Swapping side chains in an antibody against RNA-binding protein 19

The target is the RRM domain of human probable RNA-binding protein 19: SRLIVKNLPNGMKEERFRQLFAAFGTLTDCSLKFTKDGKFRKFGFIGFKSEEEAQKAQKHFNKSFIDTSRITVEFCKS

The starting antibody Fv, with heavy and light chains each numbered sequentially, is: VH: EVQLQESGPGLAKPSQTLSLTCSVTGSSVTSNLWNWIRKFPGNKLEYMGYIDDEGDTYYNPSLKSQISITRDTSKNHYYLQLNSVTTEDTATYYCARLQKTGSPKGVWGTGTTVTVSS VL: DIVLTQSPASLPVSLGQRATISCRASKSVSETVGGVVHWYQQKPGQPPKPLIYLNKYLQSGVPARFSGSGSGTDFTLNIHPVEEEDAATYYCQHYYVNSFTFGGGTKLEIK

Predicted structure:
């Protein structure tokens, strides 16, 4: 029940990222990914306690806009 | 700052085609979801449809035989066309940038009232 | 199809008291969708103004006396304490697939 979220806008904060997805359930993982030099890679991961929560979040956010970015939300392979 | 402003005829007769324009500043119509909503007398809101960043459209099924949403990217406008109107189409029409994430907050135009009467 | 039923339709309230506005989604949607709503305030002569997103988060500039809660099919907007400027119509709004469905509205009136 882990999601990868891609094409996040520049300047995305972990707290904002967490709050958006926490609306759909209990998070077990929330991280944004950066290069060694600290440049935002514009993607992150969200883990949910249940598969149902993850499915609802994926359905709601996939191909939606955050700021001017159309994001994608996909399930990670297990 | 993103701003939207509707313009339209104010009055229309039954069976005519209603055409409205939304003028957008502060953002490109190719960069987000661009929506039409109307408010009827009695304060009920009805979602009508959108045109997205790729130019693809969605229409409320209750309107799909009447409605068309298009855009002009060079003028940064998008349009609503509603065919074969009746008095039941009397409403205040809003254009809006709505996002299903709710963040950043949606931006609405000021609205334009259209009265359909003989 | 999602139907959002707001209650009450009209809500008279005294300054300083609590206003509670309810929004209920239809059964056919609540079992397959994430169960989130957004809330809007509309004052006469103005377009709707976003208040709360994703059930409970305040939009920027919205006073802390507004709060939202709920899950599944039942959602609530609370205003406490009610101020004079809160006289308005309030709408809940749900998103499912491609459609932004609005509730019927609740008109808040100051006694």
């Amino acid at each position: 029940s882990r999601l990868i979220v891609k094409n996040l806008p520049n300047g995305m904060k972990e707290e904002r990222f967490r709050q958006l997805f926490a609306a759909f359930g209990t998070l077990t993982d929330c991280s944004l990914k950066f290069t060694k030099d600290g440049k935002f890679r514009k993607f992150g991961f969200i883990g949910f306690k249940s598969e149902e929560e993850a499915q609802k979040a994926q359905k709601h956010f996939n191909k939606s806009f955050i700021d001017t970015s159309r994001i994608t939300v996909e399930f990670c392979k297990s | 700052e993103v701003q939207l402003q509707e313009s339209g005829p104010g009055l229309a007769k039954p069976s005519q085609t209603l055409s409205l324009t939304c003028s957008v500043t502060g953002s490109s119509v190719t960069s987000n979801l661009w929506n039409w909503i109307r408010k009827f007398p009695g304060n009920k809101l009805e979602y009508m449809g959108y045109i997205d960043d790729e130019g693809d459209t969605y229409y409320n099924p209750s309107l799909k035989s009447q409605i068309s949403i298009t855009r002009d990217t060079s003028k940064n406008h998008y349009y609503l066309q509603l065919n074969s109107v009746t008095t039941e189409d009397t409403a205040t029409y809003y254009c809006a940038r709505l996002q299903k994430t709710g963040s950043p907050k949606g931006v609405w135009g000021t609205g334009t009232t259209v009265t359909v009467s003989s | 199809d999602i139907v959002l039923t707001q209650s009450p339709a009209s809500l008279p309230v005294s300054l300083g008291q609590r206003a509670t506005i309810s929004c209920r989604a239809s059964k056919s949607v609540s079992e397959t969708v994430g169960g989130v709503v957004h809330w809007y305030q509309q004052k006469p002569g103005q377009p709707p103004k976003p208040l709360i997103y994703l059930n409970k988060y305040l939009q920027s500039g919205v006073p802390a006396r507004f709060s939202g809660s709920g899950s599944g099919t039942d959602f609530t907007l609370n205003i406490h304490p009610v101020e004079e400027e809160d006289a308005a119509t309030y709408y809940c709004q749900h998103y499912y697939v491609n459609s932004f469905t609005f509730g019927g509205g609740t008109k808040l009136e100051i006694k």

All structures and effects of sequence changes are computed predictions, not measurements.

Problem 1. With the starting design as the parent, what comes of heavy S103Y/light V36F, in CDR-H3 and CDR-L1?

Solution. Predicted affinity falls. Heavy Y103 rests against target R16 and I66 but gives up serine's hydrogen bonding to R16. Light F36 keeps target F24 and reaches H60. The added bulk may not repay the lost polar contact.

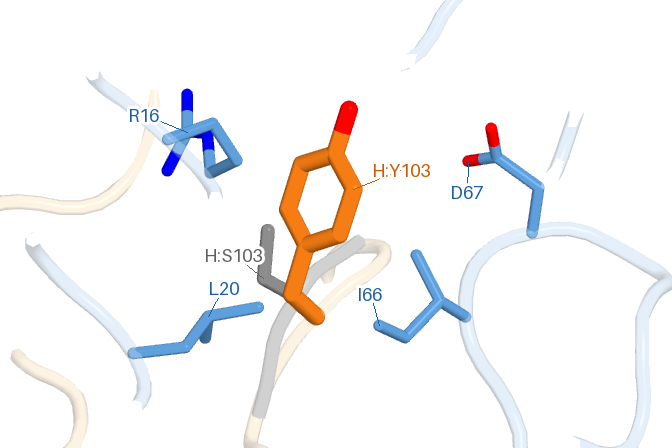
Heavy S103Y, with the old side chain gray and the new one orange, beside target R16, L20, I66 and D67 in blue. Only one of the repeated predictions is pictured each time, with dashes for its possible hydrogen bonds; the text follows the consensus of the predictions, so the two can differ.

Problem 2. How does heavy D53W/light G34E, in CDR-H2 and CDR-L1, fare?

Solution. It is a predicted loss. Tryptophan lies against target F65 and R70, but the salt bridges to R70 from heavy D53 and neighboring D52 disappear, a likely cost. Light position 34, which grazed target F24, now has no stable partner.

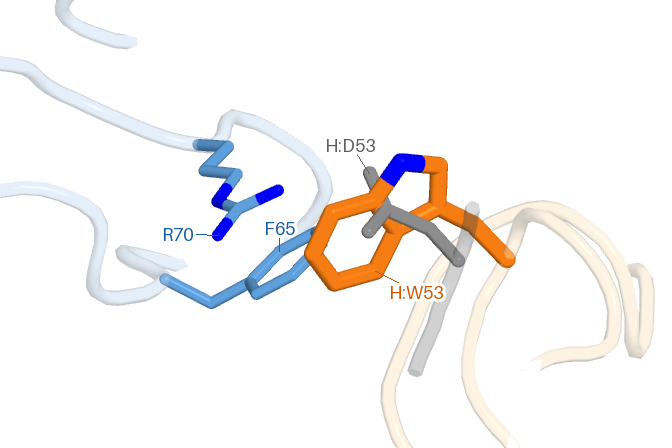
Heavy D53W with target F65 and R70.

Problem 3. What follows from heavy N32W/Q99H, in CDR-H1 and CDR-H3?

Solution. Predicted affinity drops. Both original amides hydrogen-bond to the backbone of target D67, a geometry that rings may not reproduce. The variant cannot be placed reliably, so its contacts are unknown.

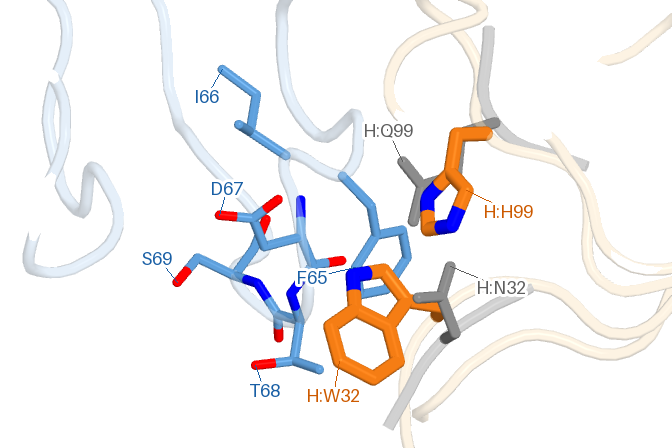
Heavy N32W/Q99H laid onto the parent's pose, near target F65, D67 and T68.

Problem 4. What does heavy D53Q/K100S, in CDR-H2 and CDR-H3, do?

Solution. It brings a large predicted loss and an uncertain binding mode. Glutamine lacks the charge that pairs heavy D53 with target R70, and serine may be too short to replace lysine against target H60. Either swap could be responsible.

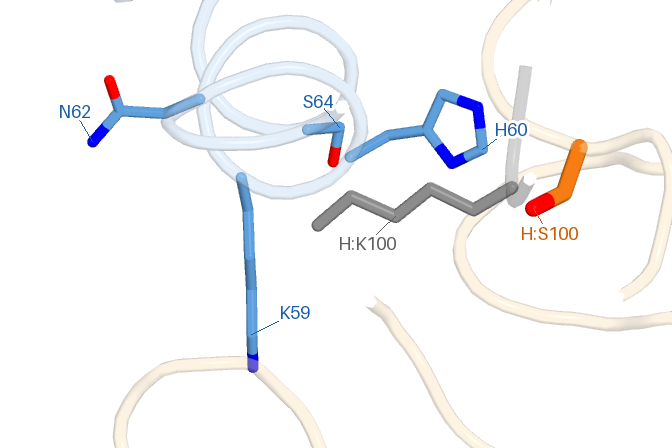
Heavy K100S with target K59, H60, N62 and S64.

Problem 5. In the same loops, how does heavy E54Y/K100Q compare?

Solution. Predicted affinity rises, and this variant becomes the parent. Heavy Y54 lies against target R70, which glutamate only brushed. Heavy Q100 stays on target H60, now hydrogen-bonding through its own backbone, and adds target S64. Light V36 gains target A23, while heavy P104 loosens from target D67. The extra packing may explain the gain, though neither swap is isolated.

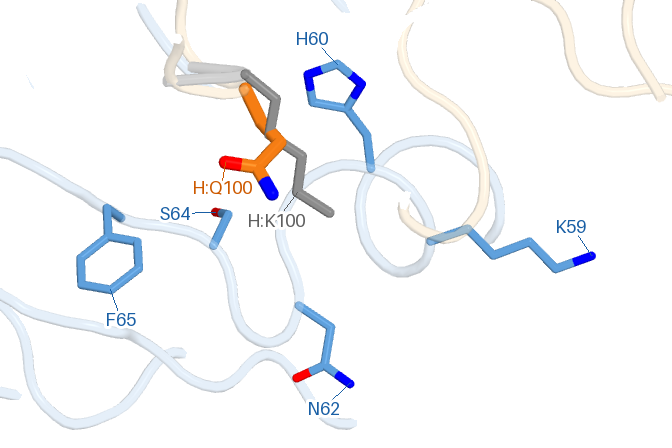
Heavy K100Q with target H60, S64 and F65.

Problem 6. What happens with heavy N32S/Q100G, in CDR-H1 and CDR-H3?

Solution. The result is a predicted loss. Heavy S32 only skims target F65 and T68, without asparagine's bond to the D67 backbone, and glycine gives up target H60 and S64. The antibody shifts, and new contacts from heavy S31 and T101 apparently do not compensate.

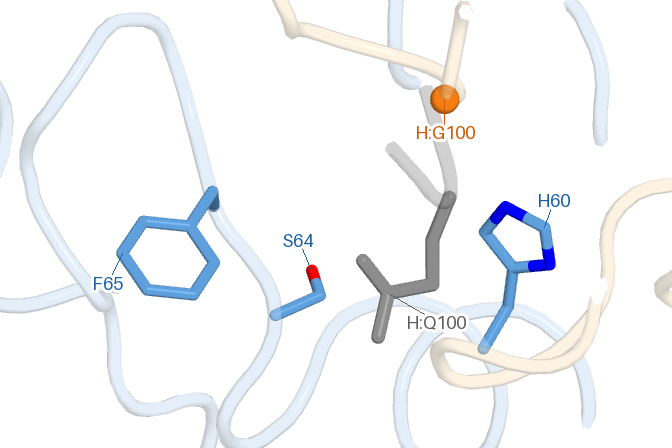
Heavy Q100G with target H60, S64 and F65.

Problem 7. What is the effect of heavy D53M/light G34Y, in CDR-H2 and CDR-L1?

Solution. Predicted affinity falls sharply. Methionine touches target F65 and T68, and light Y34 settles against target K56. However, the pose moves, and target R70 loses its salt bridges to heavy D52 and D53 and its packing with heavy Y54. Hydrophobic contact seems a poor substitute for charge pairing here.

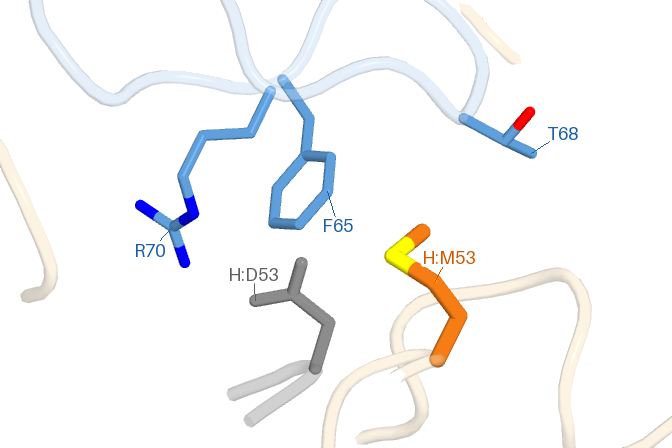
Heavy D53M with target F65, T68 and R70.

Problem 8. What does heavy T101V, in CDR-H3, do on its own?

Solution. Predicted affinity is essentially unchanged, and the parent stays. Valine, shaped like threonine but lacking its hydroxyl, keeps target F61 and trades L20 for S64. Heavy Q100 and S103 gain hydrogen bonds as heavy Q99 loses its own, so the changes may cancel.

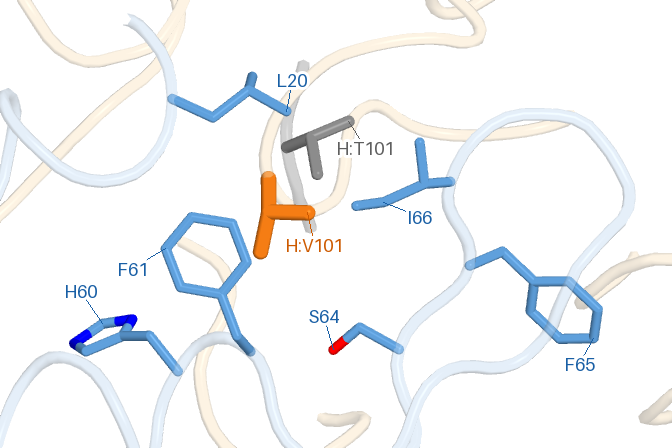
Heavy T101V with target L20, F61 and S64.

Problem 9. How does heavy S31I/light Y53K, in CDR-H1 and the light framework, turn out?

Solution. This is a predicted loss. Isoleucine firms up a faint contact with target T68, but lysine loses tyrosine's slight touch on target Q19. Light L54 also leaves target A23, and light Y57 stops bonding to the target Q19 backbone. Light Y53 may help position these neighbors.

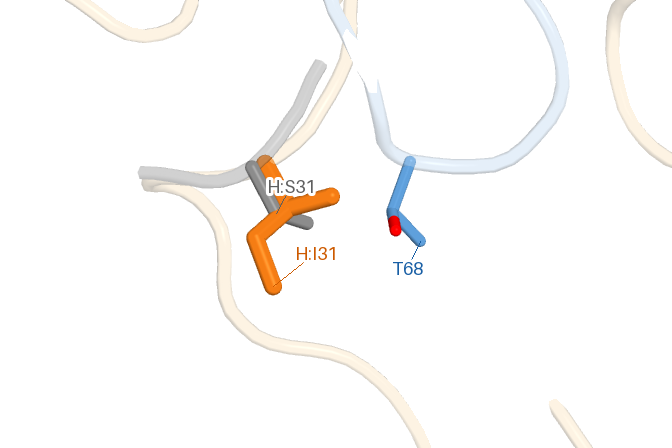
Heavy S31I with target T68.

Problem 10. What results from heavy L33E/T101D, in CDR-H1 and CDR-H3?

Solution. A large predicted loss follows, with no dependable pose. In the parent, heavy L33 meets target F65 and heavy T101 meets target L20 and F61. Burying carboxylates against these nonpolar groups is probably costly, which fits the tolerance for valine at heavy 101.

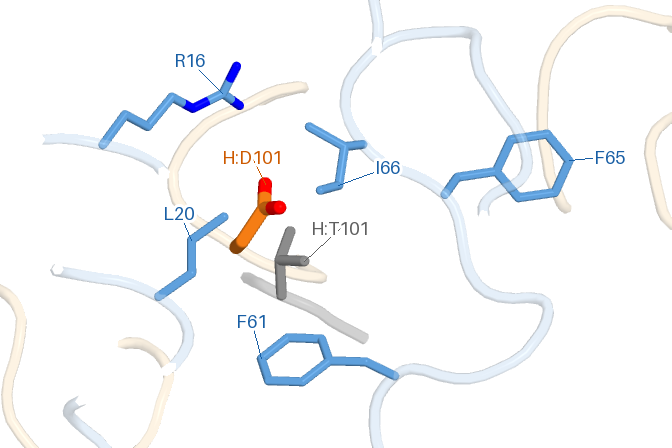
Heavy T101D laid onto the parent's pose, near target L20, F61 and F65.

Problem 11. Where does heavy D52G/light L54F, in CDR-H2 and CDR-L2, lead?

Solution. Predicted affinity declines. Glycine removes a salt bridge to target R70, while phenylalanine covers the same target L20 and A23 as leucine. The antibody repositions, and heavy Q99 loses target F65 and D67. The larger ring seems to offer little in return.

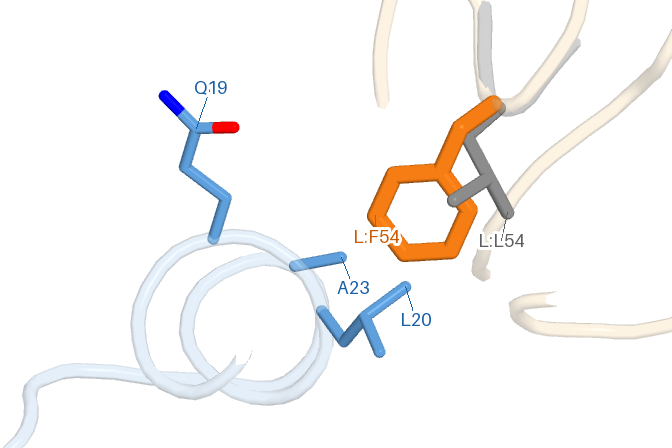
Light L54F near target Q19, L20 and A23, with the parent laid onto the new pose.

Problem 12. What about heavy D52S/D53Y, both in CDR-H2?

Solution. Predicted affinity falls steeply, and the variant's placement is unresolved. Both aspartates paired with target R70 are now neutral residues, which plausibly leaves the arginine without an anchor.

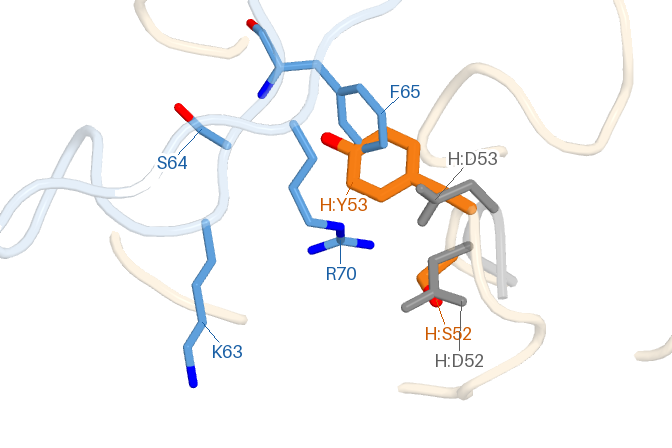
Heavy D52S/D53Y laid onto the parent's pose, near target F65 and R70.

Problem 13. How does heavy Y54E/light Y95E, in CDR-H2 and CDR-L3, fare?

Solution. It gives a predicted gain and becomes the parent. Heavy 54 reverts to glutamate and only grazes target R70, while light E95 keeps tyrosine's contact with target H60. CDR-H3 changes its grip: heavy T101 hydrogen-bonds to target H60, and the heavy G102 backbone to target R16 and D67, replacing bonds from heavy Q99 and Q100. That network, or an acid near target K59, may help, but the swaps cannot be credited separately.

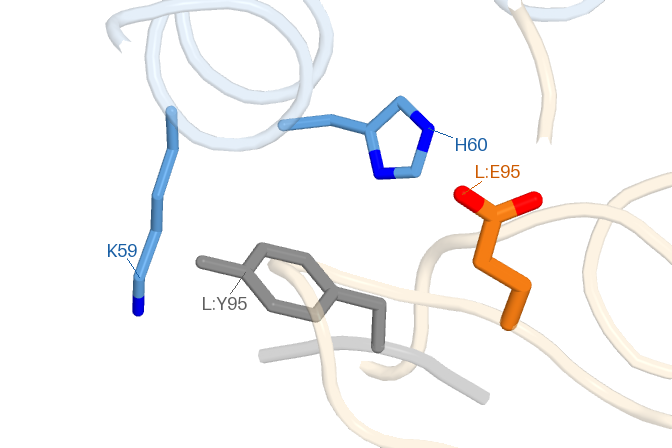
Light Y95E with target K59 and H60.

Problem 14. What comes of heavy P104E/light Y57K, in CDR-H3 and CDR-L2?

Solution. Predicted affinity goes down. Heavy 104 hardly reaches target D67 with either residue. Light Y57 lies against target Q19, whereas lysine merely brushes it, so the missing ring is a plausible cause, as is losing proline's rigidity.

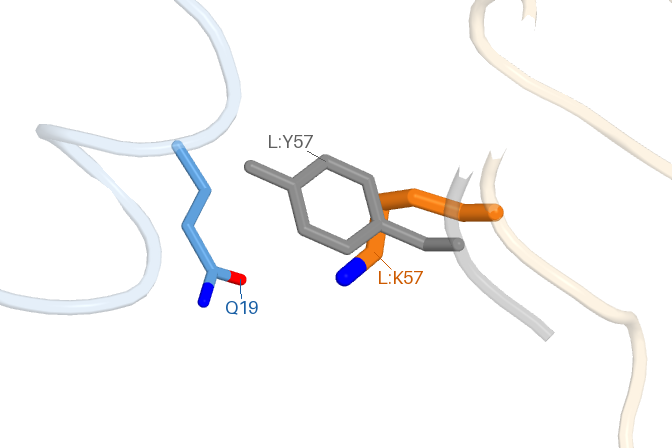
Light Y57K with target Q19.

Problem 15. What does light Y96S/V97Y do in CDR-L3?

Solution. It produces a predicted loss. Light Y96 covers target F24 and H60, while serine retains only a trace of the H60 contact. Light Y97 still meets target K59 but lacks valine's backbone hydrogen bond to target H60. A ring at light 97 apparently cannot replace one at 96.

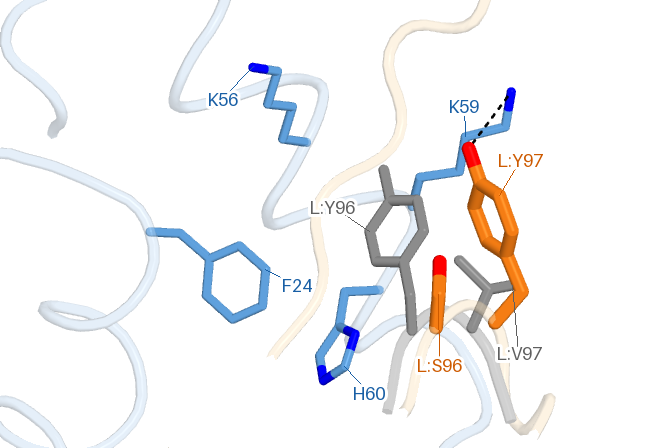
Light Y96S/V97Y with target F24, K56, K59 and H60.

Problem 16. How does light L54F/N98D, in CDR-L2 and CDR-L3, compare?

Solution. The predicted loss is large. Light F54 stays on target L20, and light D98 loses only a marginal contact with target K63, while heavy P104 and light V33 gain packing. These contacts do not explain so large a drop.

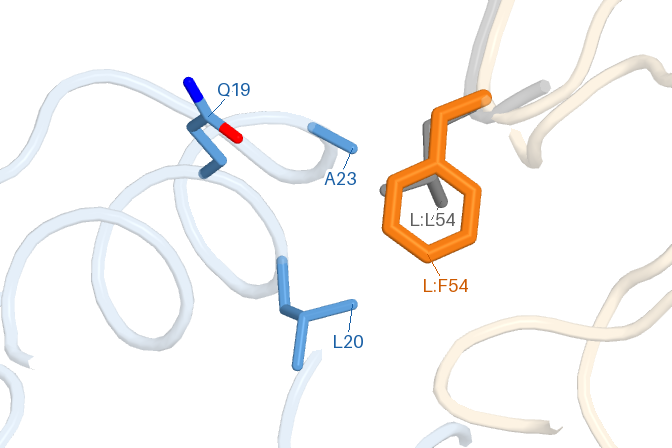
Light L54F with target Q19, L20 and A23.

Problem 17. What follows from heavy D53Y/light V36Y, in CDR-H2 and CDR-L1?

Solution. Predicted affinity falls a long way, and no trustworthy pose emerges. Heavy Y53 cannot form aspartate's salt bridge to target R70, and light Y36 may be too bulky where valine meets target F24.

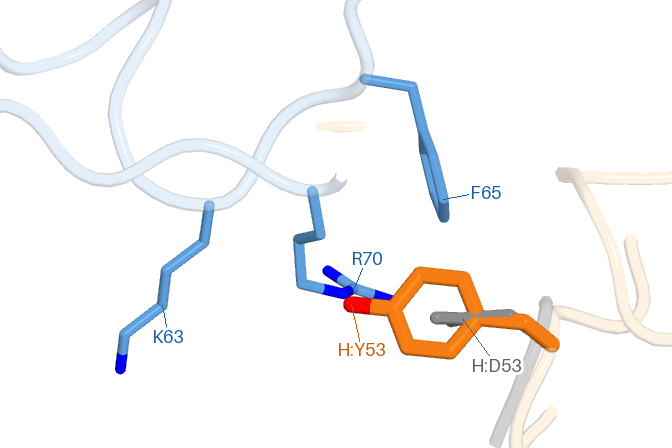
Heavy D53Y laid onto the parent's pose, near target K63, F65 and R70.

Problem 18. What does light V97A, in CDR-L3, do on its own?

Solution. Predicted affinity rises, and the swap is kept. Alanine preserves the packing with target K59 and the backbone bond to target H60. Light Y96 now reaches target K59, and light L54 meets target A23. The smaller side chain may allow a closer fit, even though light K27 comes near the like charge of target K59.

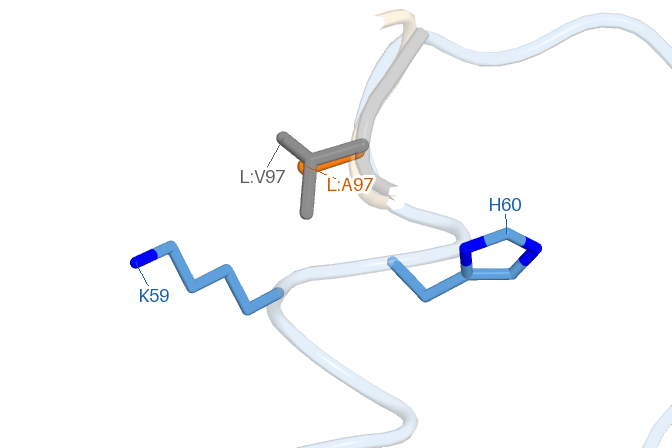
Light V97A with target K59 and H60.

The best design overall carries heavy K100Q and light Y95E/V97A, with a confidently modelled interface and a large predicted gain over the start: VH: EVQLQESGPGLAKPSQTLSLTCSVTGSSVTSNLWNWIRKFPGNKLEYMGYIDDEGDTYYNPSLKSQISITRDTSKNHYYLQLNSVTTEDTATYYCARLQQTGSPKGVWGTGTTVTVSS VL: DIVLTQSPASLPVSLGQRATISCRASKSVSETVGGVVHWYQQKPGQPPKPLIYLNKYLQSGVPARFSGSGSGTDFTLNIHPVEEEDAATYYCQHEYANSFTFGGGTKLEIK

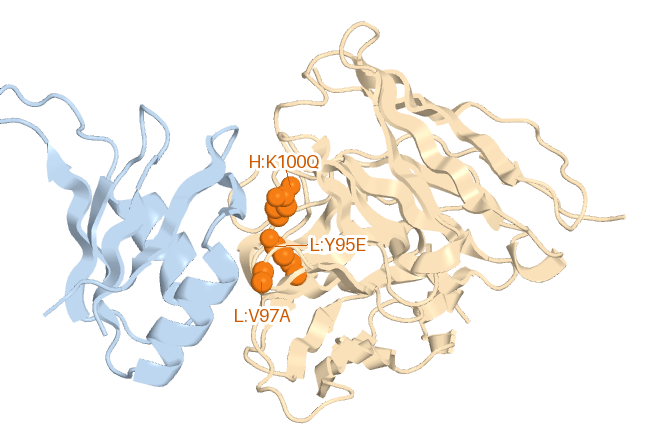
The final complex, with the target pale blue, the antibody pale orange and the side chains that differ from the start as orange spheres.

On the heavy chain, the predictions favor aspartates at 52 and 53 to pair with target R70. Every variant replacing either does worse, although each carries two swaps. They also favor asparagine at heavy 32 for the target D67 backbone, nonpolar heavy L33 against target F65, and a small, uncharged threonine or valine at heavy 101 against target F61. Beside it, the heavy G102 backbone bonds to target R16 and D67.

On the light chain, they favor modest aliphatic residues at 36 and 54 against target F24, L20 and A23, with tyrosines at light 57 for target Q19 and light 96 for target F24, K59 and H60. Alanine at light 97 is the only gain traced to a single swap, while light E95 and heavy Q100 have support only in combinations. The changes to avoid, on evidence from paired swaps, are removing the aspartates facing target R70, putting acids against nonpolar patches, enlarging light 36 or 54 into rings, and stripping the tyrosines from light 53, 57 or 96.